Designing a nanobody against an archaeal proteasome assembly chaperone

How does a binder cover a surface where opposite charges lie beside oily side chains? This site, on a proteasome assembly chaperone family protein from a Candidatus Bathyarchaeota archaeon, combines a loop of aspartates, several lysines, a phenylalanine and a hydrophobic patch on its helices. Burying a charge costs energy unless a partner replaces the water around it. All structures and binding outcomes here are computed predictions, not measurements.

The target sequence is: MSVKEVFIKKFDKTIYLTLFEIENAVFAFFHEGKVKLGTLALSIPKTIEPNISSVLIGDKFIVTARILAEKLALKFNKIAFASIALDDDEATLLKVSIELLNKI

The starting nanobody is: EVQLLESGGGLVQPGGSLRLSCAASGRTFKFPFLAWFRQAPGKERELVSEITAKGRTDYADSVKGRFTISRDNSKNTLYLQMNSLKPEDTAVYYCNADYVDPSGLSTYWGQGTLVTVSS

Structure prediction before any mutation:
Amino acid sequence: MSVKEVFIKKFDKTIYLTLFEIENAVFAFFHEGKVKLGTLALSIPKTIEPNISSVLIGDKFIVTARILAEKLALKFNKIAFASIALDDDEATLLKVSIELLNKI
Amino acid sequence: EVQLLESGGGLVQPGGSLRLSCAASGRTFKFPFLAWFRQAPGKERELVSEITAKGRTDYADSVKGRFTISRDNSKNTLYLQMNSLKPEDTAVYYCNADYVDPSGLSTYWGQGTLVTVSS
């Protein structure tokens, strides 16, 4: 098991990505302040199949959560979980989150 | 096809001012994110400032209080007002535009405009 934390400062906020990697999965928490669970999506490491990702918990930022889970699954070639506990407009959240992914 | 064209670069003395412009063409929509980056010789490209379609701004610490980013959405144009210029501001300045869609983030770059700050 490995744990990594990266951050970015934008628009007077500090936004973190805390990543746990285990043998067969990754868990990514996008958060401000302390790590906490937000909208949760999972994805399998495939590019073209029905239902490659799904939202498990939450109803905010569901598109962002699915996209990030899909990107993580492909990046690590593992099942990936993405938790979005951020408060901003969705375009900003996606952009910042992708920038954080590029730091890991 | 998106094209970004920077202008307004040049030679200026320390303490002087320049205003950079970037005209976007090939797409009539507002970009959600427009930014200025710069790259000094031998250095990595770095973010100078960013502005959202709604007018939220962010600045690198090294330029806060001296540079002002703005945009005119009706003209699809991005600006950077650079005041109190220092030799360390010498760089090629690039216009950057980001577009967000369900496939992710698409990024566009201009060719750059040279700013030289020297006596």

Numbering is sequential along each chain and follows no antibody scheme. In the starting binder, Phe33 of CDR1 rests against target Ala91, Thr92 and Lys95. In CDR2, Glu50, Thr52, Arg56 and Asp58 surround target Phe11. In CDR3, Asp98 pairs with target Lys95, and Val100 meets target Leu94. Each candidate is made from the parent sequence, meaning the best design so far, and compared with it.

Would dropping the candidate with p.Phe33Glu, p.Pro102Val and p.Ser103Asp mean missing a better binder? No, predicted binding declines sharply. Binder position 33 trades a ring lying on the target helix for a carboxylate, which may be costly to bury, while positions 102 and 103 have little contact to lose. No reliable bound arrangement emerges, so the new contacts are unknown.

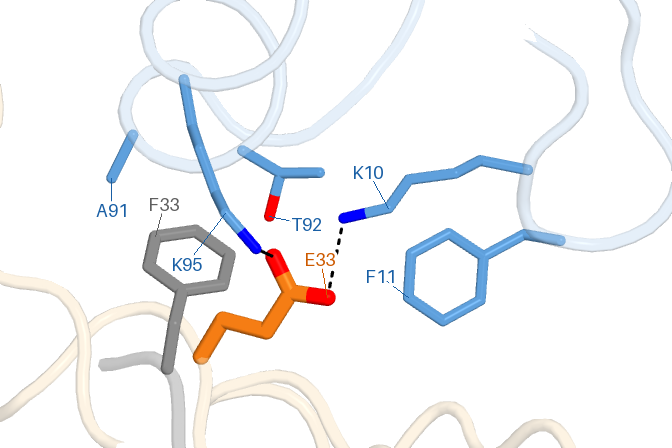
The p.Phe33Glu edit is shown with the old side chain in gray, the new one in orange, and target residues including Ala91, Thr92 and Lys95 in blue. Dashes in these pictures mark polar contacts in a single prediction; only those that persist from model to model count as bonds in the text.

Is binding gained or reduced with p.Phe33Ser, p.Glu50Gly and p.Thr52Ala? It is greatly reduced in the prediction. These smaller residues remove the binder's ring at 33, its salt bridges from 50 to target Lys10 and Lys95, and some of the cover over target Phe11. The combined loss may be why the candidate cannot be placed with confidence.

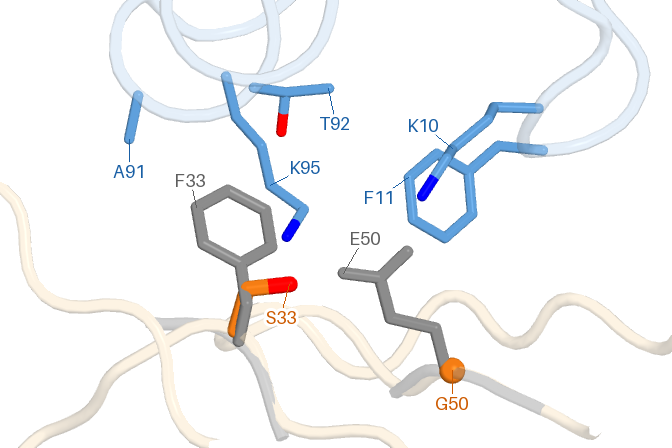
Overlaid on the parent's pose, p.Phe33Ser and p.Glu50Gly appear with target Lys10, Phe11 and Lys95.

Could p.Glu50Asp, p.Asp58Tyr and p.Asp101Leu give the binder a tighter hold? No, the modelled hold is far looser, with no dependable pose. Aspartate keeps the charge at binder position 50 but may be too short for the target lysines. Tyrosine replaces a residue that hydrogen bonds to the backbone of target Phe11, while binder Asp101 only grazes the target in the parent.

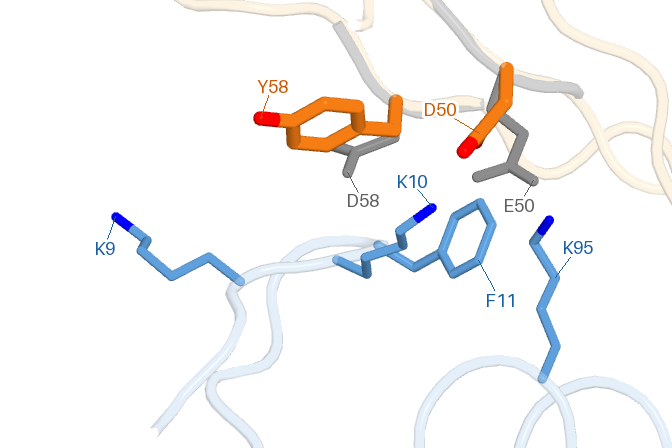
The edits p.Glu50Asp and p.Asp58Tyr are superimposed on the parent's pose near target Lys10, Phe11 and Lys95.

Is binding lost with p.Phe33Glu, p.Arg56Ile and p.Leu105Phe? Yes, computed binding falls steeply and the placement is uncertain. Besides losing its ring at 33, the binder gives up the arginine that pairs with target Asp88 and Asp89. Either loss could matter, and so could enlarging binder Leu105, which just brushes target Ile98.

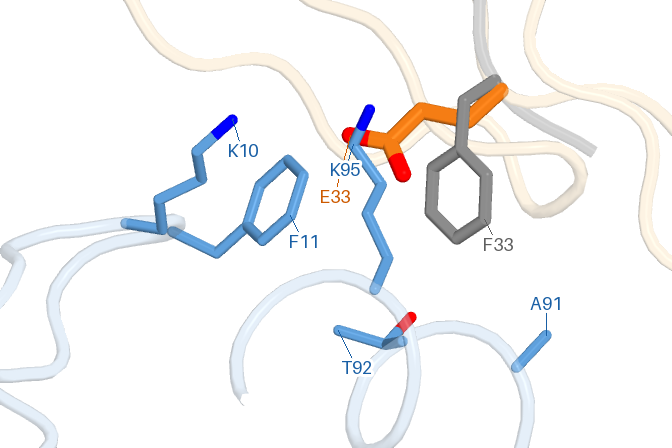
On the parent's pose, p.Phe33Glu is drawn with target Ala91, Thr92 and Lys95.

Would setting aside p.Glu50Gly, p.Arg56Thr and p.Thr57Leu mean overlooking a better binder? No, this candidate is predicted to bind far worse and has no trustworthy pose. Binder Thr57 hardly reaches target Phe11, so the likelier cause is that CDR2 loses its charged partners for both the target lysines and the aspartate loop.

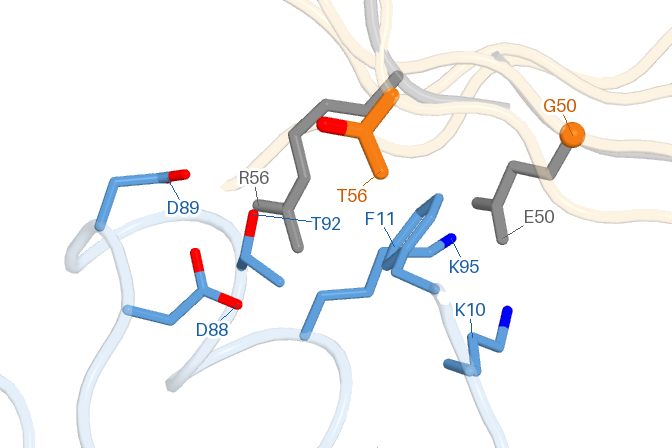
An overlay on the parent's pose shows p.Arg56Thr and p.Glu50Gly with target Lys10, Asp88, Asp89 and Lys95.

Is binding gained or reduced with p.Phe33Trp, p.Ser103Glu and p.Gly104Tyr? Predicted binding is much reduced, and the binder's position is unresolved. Tryptophan may be too bulky for the place where binder Phe33 meets the target helix. Binder Ser103 and Gly104 make no consistent contact in the parent, though replacing them could reshape CDR3.

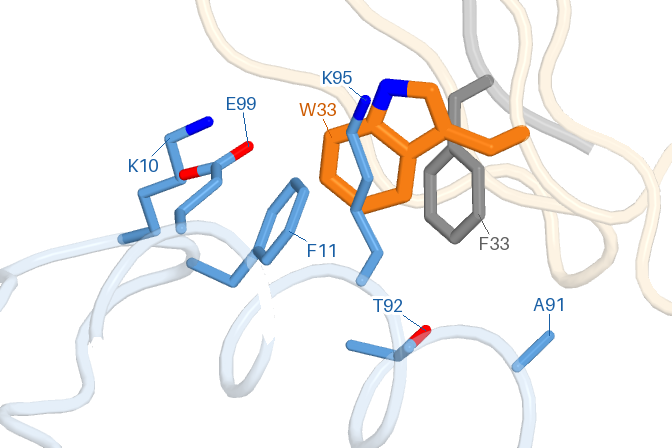
The p.Phe33Trp edit is shown with target Phe11, Ala91, Thr92 and Lys95.

Could p.Pro32Met, p.Ala53Gly and p.Lys54Arg give the binder a tighter hold? Yes, the predicted hold is tighter. None of the old residues has a lasting target contact. Now the backbone of binder Gly53 hydrogen bonds to target Asp88 and Asp89, while binder Arg54 forms a salt bridge with target Asp87 and a backbone hydrogen bond to Asp88. Binder Met32 lightly touches target Asp89.

Glycine's flexibility may let CDR2 settle against the acidic loop, although no edit is tested alone. The binder also shifts, bringing its Val100 onto target Val63 and losing the salt bridges from Glu50 to target Lys95 and from Arg56 to target Asp89. All three edits enter the parent sequence.

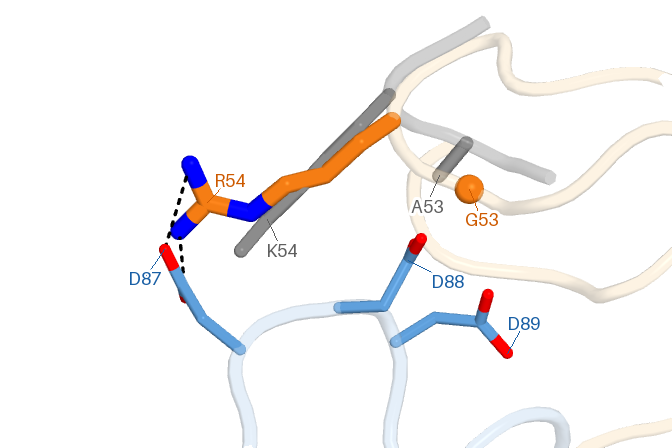
With the earlier binder overlaid on the new pose, p.Lys54Arg and p.Ala53Gly appear beside target Asp87, Asp88 and Asp89.

Is binding lost with p.Phe31Tyr, p.Arg54His and p.Val100Asn? Yes, modelled binding declines severely, leaving no credible arrangement. Histidine, shorter and mostly neutral, is unlikely to keep the salt bridge to target Asp87. Asparagine puts a polar group where binder Val100 sits among target Val63, Glu90, Ala91 and Leu94. Binder Phe31 has only a glancing contact to lose.

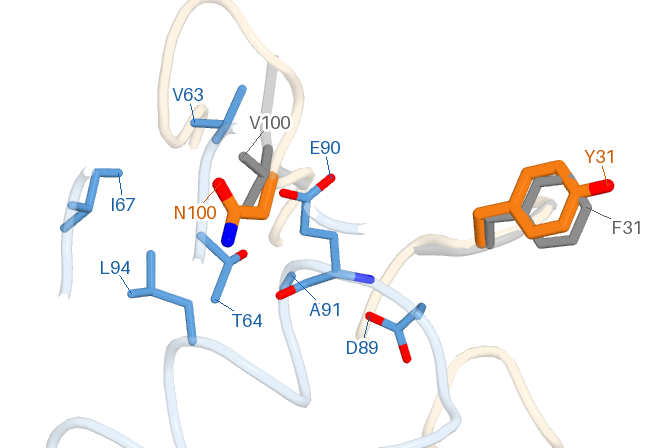
Laid on the parent's pose, p.Val100Asn and p.Phe31Tyr are shown with target Val63, Asp89, Ala91 and Leu94.

Would dropping p.Phe31Asn, p.Asp98Gly and p.Ser103Arg mean missing a better binder? Yes, this candidate is predicted to bind better. Binder position 98 gives up its salt bridge to target Lys95, but binder Glu50 regains one and Leu105 settles against the same lysine, which may compensate. The new residues only skim the target, so their contacts do not explain the gain. All three edits join the parent sequence.

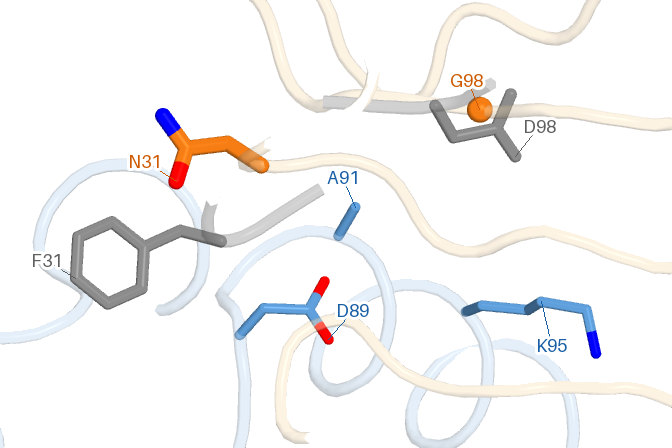
The edits p.Asp98Gly and p.Phe31Asn are drawn with target Asp89, Ala91 and Lys95.

Is binding gained or reduced with p.Phe33Ala, p.Gly98Asp and p.Asp101Ser? It is gained in the prediction. Restored binder Asp98 pairs with target Lys95 as binder Glu50 releases it, leaving Glu50 paired with target Lys10. Binder Ala33 only brushes the helix that the ring lay against, and Ser101, like the aspartate before it, grazes target Val63 and Ile67.

The ring at 33 is thus dispensable in this setting, and one acid for each lysine may be a favorable arrangement. This candidate becomes the parent sequence.

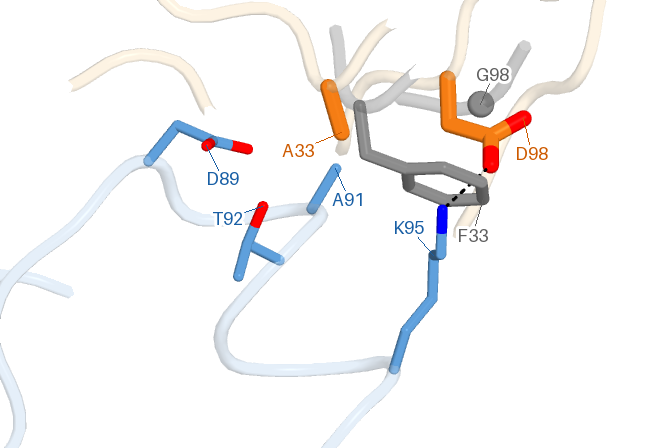
The edits p.Phe33Ala and p.Gly98Asp appear with target Ala91, Thr92 and Lys95.

Could p.Asn31Ala, p.Glu50Lys and p.Gly53Phe tighten the hold? No, the computed hold is far looser and the pose unreliable. Lysine at binder position 50 would face target Lys10 with a like charge, and a ring at 53 may crowd the backbone away from target Asp88 and Asp89. Binder Asn31 has little contact in the parent.

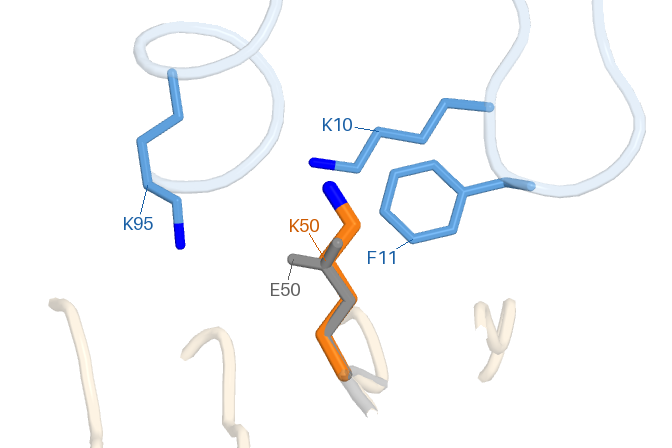
Superimposed on the parent's pose, p.Glu50Lys is shown with target Lys10, Phe11 and Lys95.

Is binding lost with p.Glu50Tyr, p.Tyr99Met and p.Pro102Ile? Yes, predicted binding drops a long way. Binder Tyr50 lies against target Phe11 and Lys95 and hydrogen bonds to Thr92, but the salt bridge to target Lys10 is gone. So is the hydrogen bond from binder Asp58 to the target backbone. Binder positions 99 and 102 stay marginal, which suggests that the new ring cannot make up for those polar links.

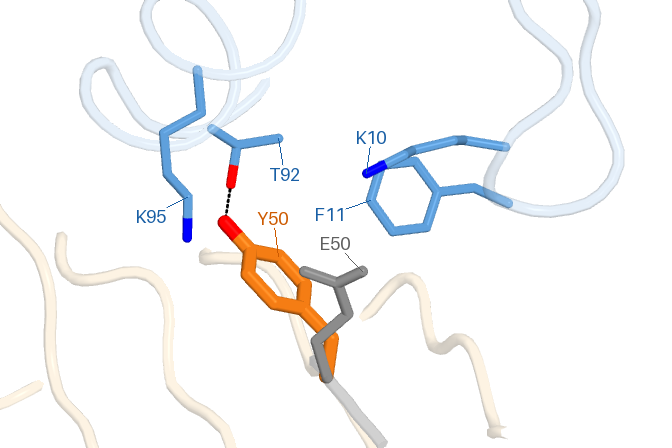
The p.Glu50Tyr edit is drawn with target Lys10, Phe11, Thr92 and Lys95.

Would leaving out p.Ala33Phe, p.Thr52Ser and p.Arg54Lys mean missing a better binder? No, modelled binding declines. Binder Phe33 gains contact with target Phe11, Thr92 and Lys95, and Lys54 keeps the arginine's interactions. However, binder Ser52 keeps its hydrogen bond to target Asp88 without threonine's close fit against it, and Gly53 loses a backbone hydrogen bond there. A poorer fit around that aspartate may outweigh the ring's return.

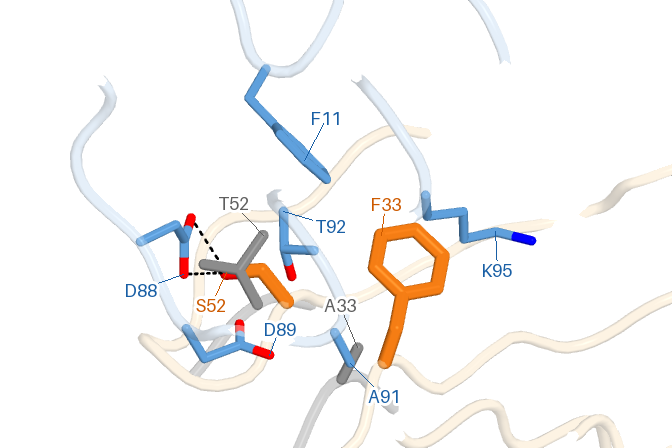
The edits p.Thr52Ser and p.Ala33Phe are shown with target Phe11, Asp88, Thr92 and Lys95.

Is binding gained or reduced with p.Glu50Tyr, p.Arg56Glu and p.Asp58Tyr? Computed binding is heavily reduced, with no convincing placement. The edits remove the binder side chains that pair with target Lys10 and Asp88 and bond to the backbone of Phe11. Glutamate at 56 may also be repelled by the acidic loop, despite the nearby target Lys13.

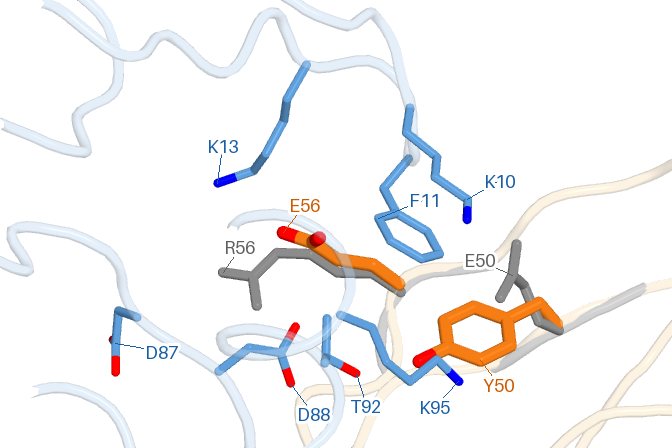
An overlay on the parent's pose places p.Glu50Tyr and p.Arg56Glu near target Lys10, Phe11, Lys13 and Asp88.

Could p.Gly53Thr, p.Arg56Ala and p.Ser101Asp give a tighter hold? No, the expected hold is much looser. Binder Thr53 hydrogen bonds to target Asp89, Ala56 still meets target Phe11, and Asp101 stays peripheral. Yet target Asp88 loses its salt bridge from binder position 56 and its hydrogen bonds from 52, 53 and 54. Losing that network probably outweighs the gains, which include a renewed salt bridge from binder Glu50 to target Lys95.

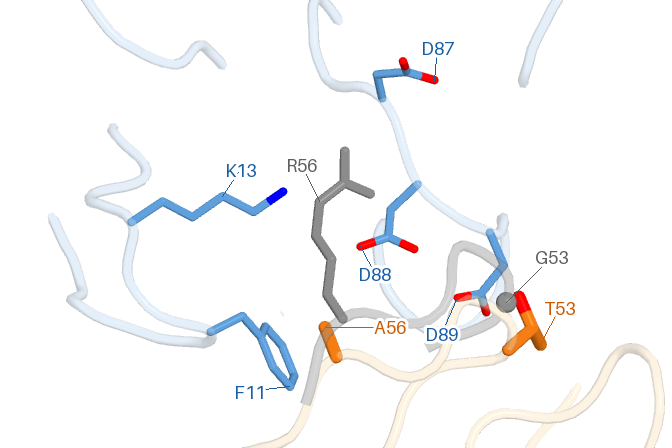
The edits p.Arg56Ala and p.Gly53Thr appear with target Phe11, Asp87, Asp88 and Asp89.

Is binding lost with p.Ala33Pro, p.Arg56Gly and p.Gly104Ser? Yes, predicted binding falls sharply, and the new contacts cannot be read. Binder Ala33 and Gly104 touch the target only lightly in the parent, whereas Arg56 lies along target Phe11 and Lys13, bonds to the backbone of Asp87 and pairs with Asp88. Its removal is a likely cause, though proline could also distort CDR1.

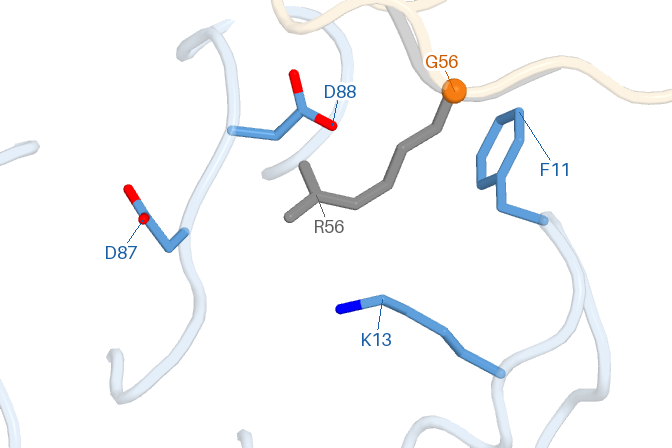
On the parent's pose, p.Arg56Gly is shown with target Phe11, Lys13, Asp87 and Asp88.

The best design overall is the candidate made with p.Phe33Ala, p.Gly98Asp and p.Asp101Ser, and it is predicted to bind far better than the start, with a confidently modelled interface. Relative to the start it carries p.Phe31Asn, p.Pro32Met, p.Phe33Ala, p.Ala53Gly, p.Lys54Arg, p.Asp101Ser and p.Ser103Arg.

Its sequence is: EVQLLESGGGLVQPGGSLRLSCAASGRTFKNMALAWFRQAPGKERELVSEITGRGRTDYADSVKGRFTISRDNSKNTLYLQMNSLKPEDTAVYYCNADYVSPRGLSTYWGQGTLVTVSS

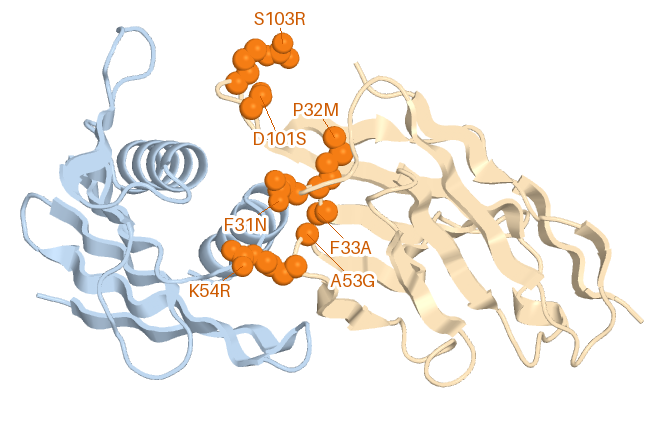
The whole final complex shows the target in pale blue and the binder in pale orange, with side chains that differ from the start as orange spheres.

Because the edits come in groups, the role of each position is an inference. The predictions favor a CDR2 that grips the target's acidic loop, especially Asp88, using threonine at 52, glycine at 53 and long positive side chains at 54 and 56. They favor acids at binder positions 50 and 98 for target Lys10 and Lys95, and at 58 for the backbone of target Phe11. Hydrophobic binder residues at 100 and 105 cover the helical patch, and alanine is enough at 33.

The predictions disfavor every candidate that replaces binder Glu50 or Arg56. They also weigh against combinations that put bulk at binder position 53, tyrosine at 58, a polar group at 100, or glutamate or tryptophan at 33.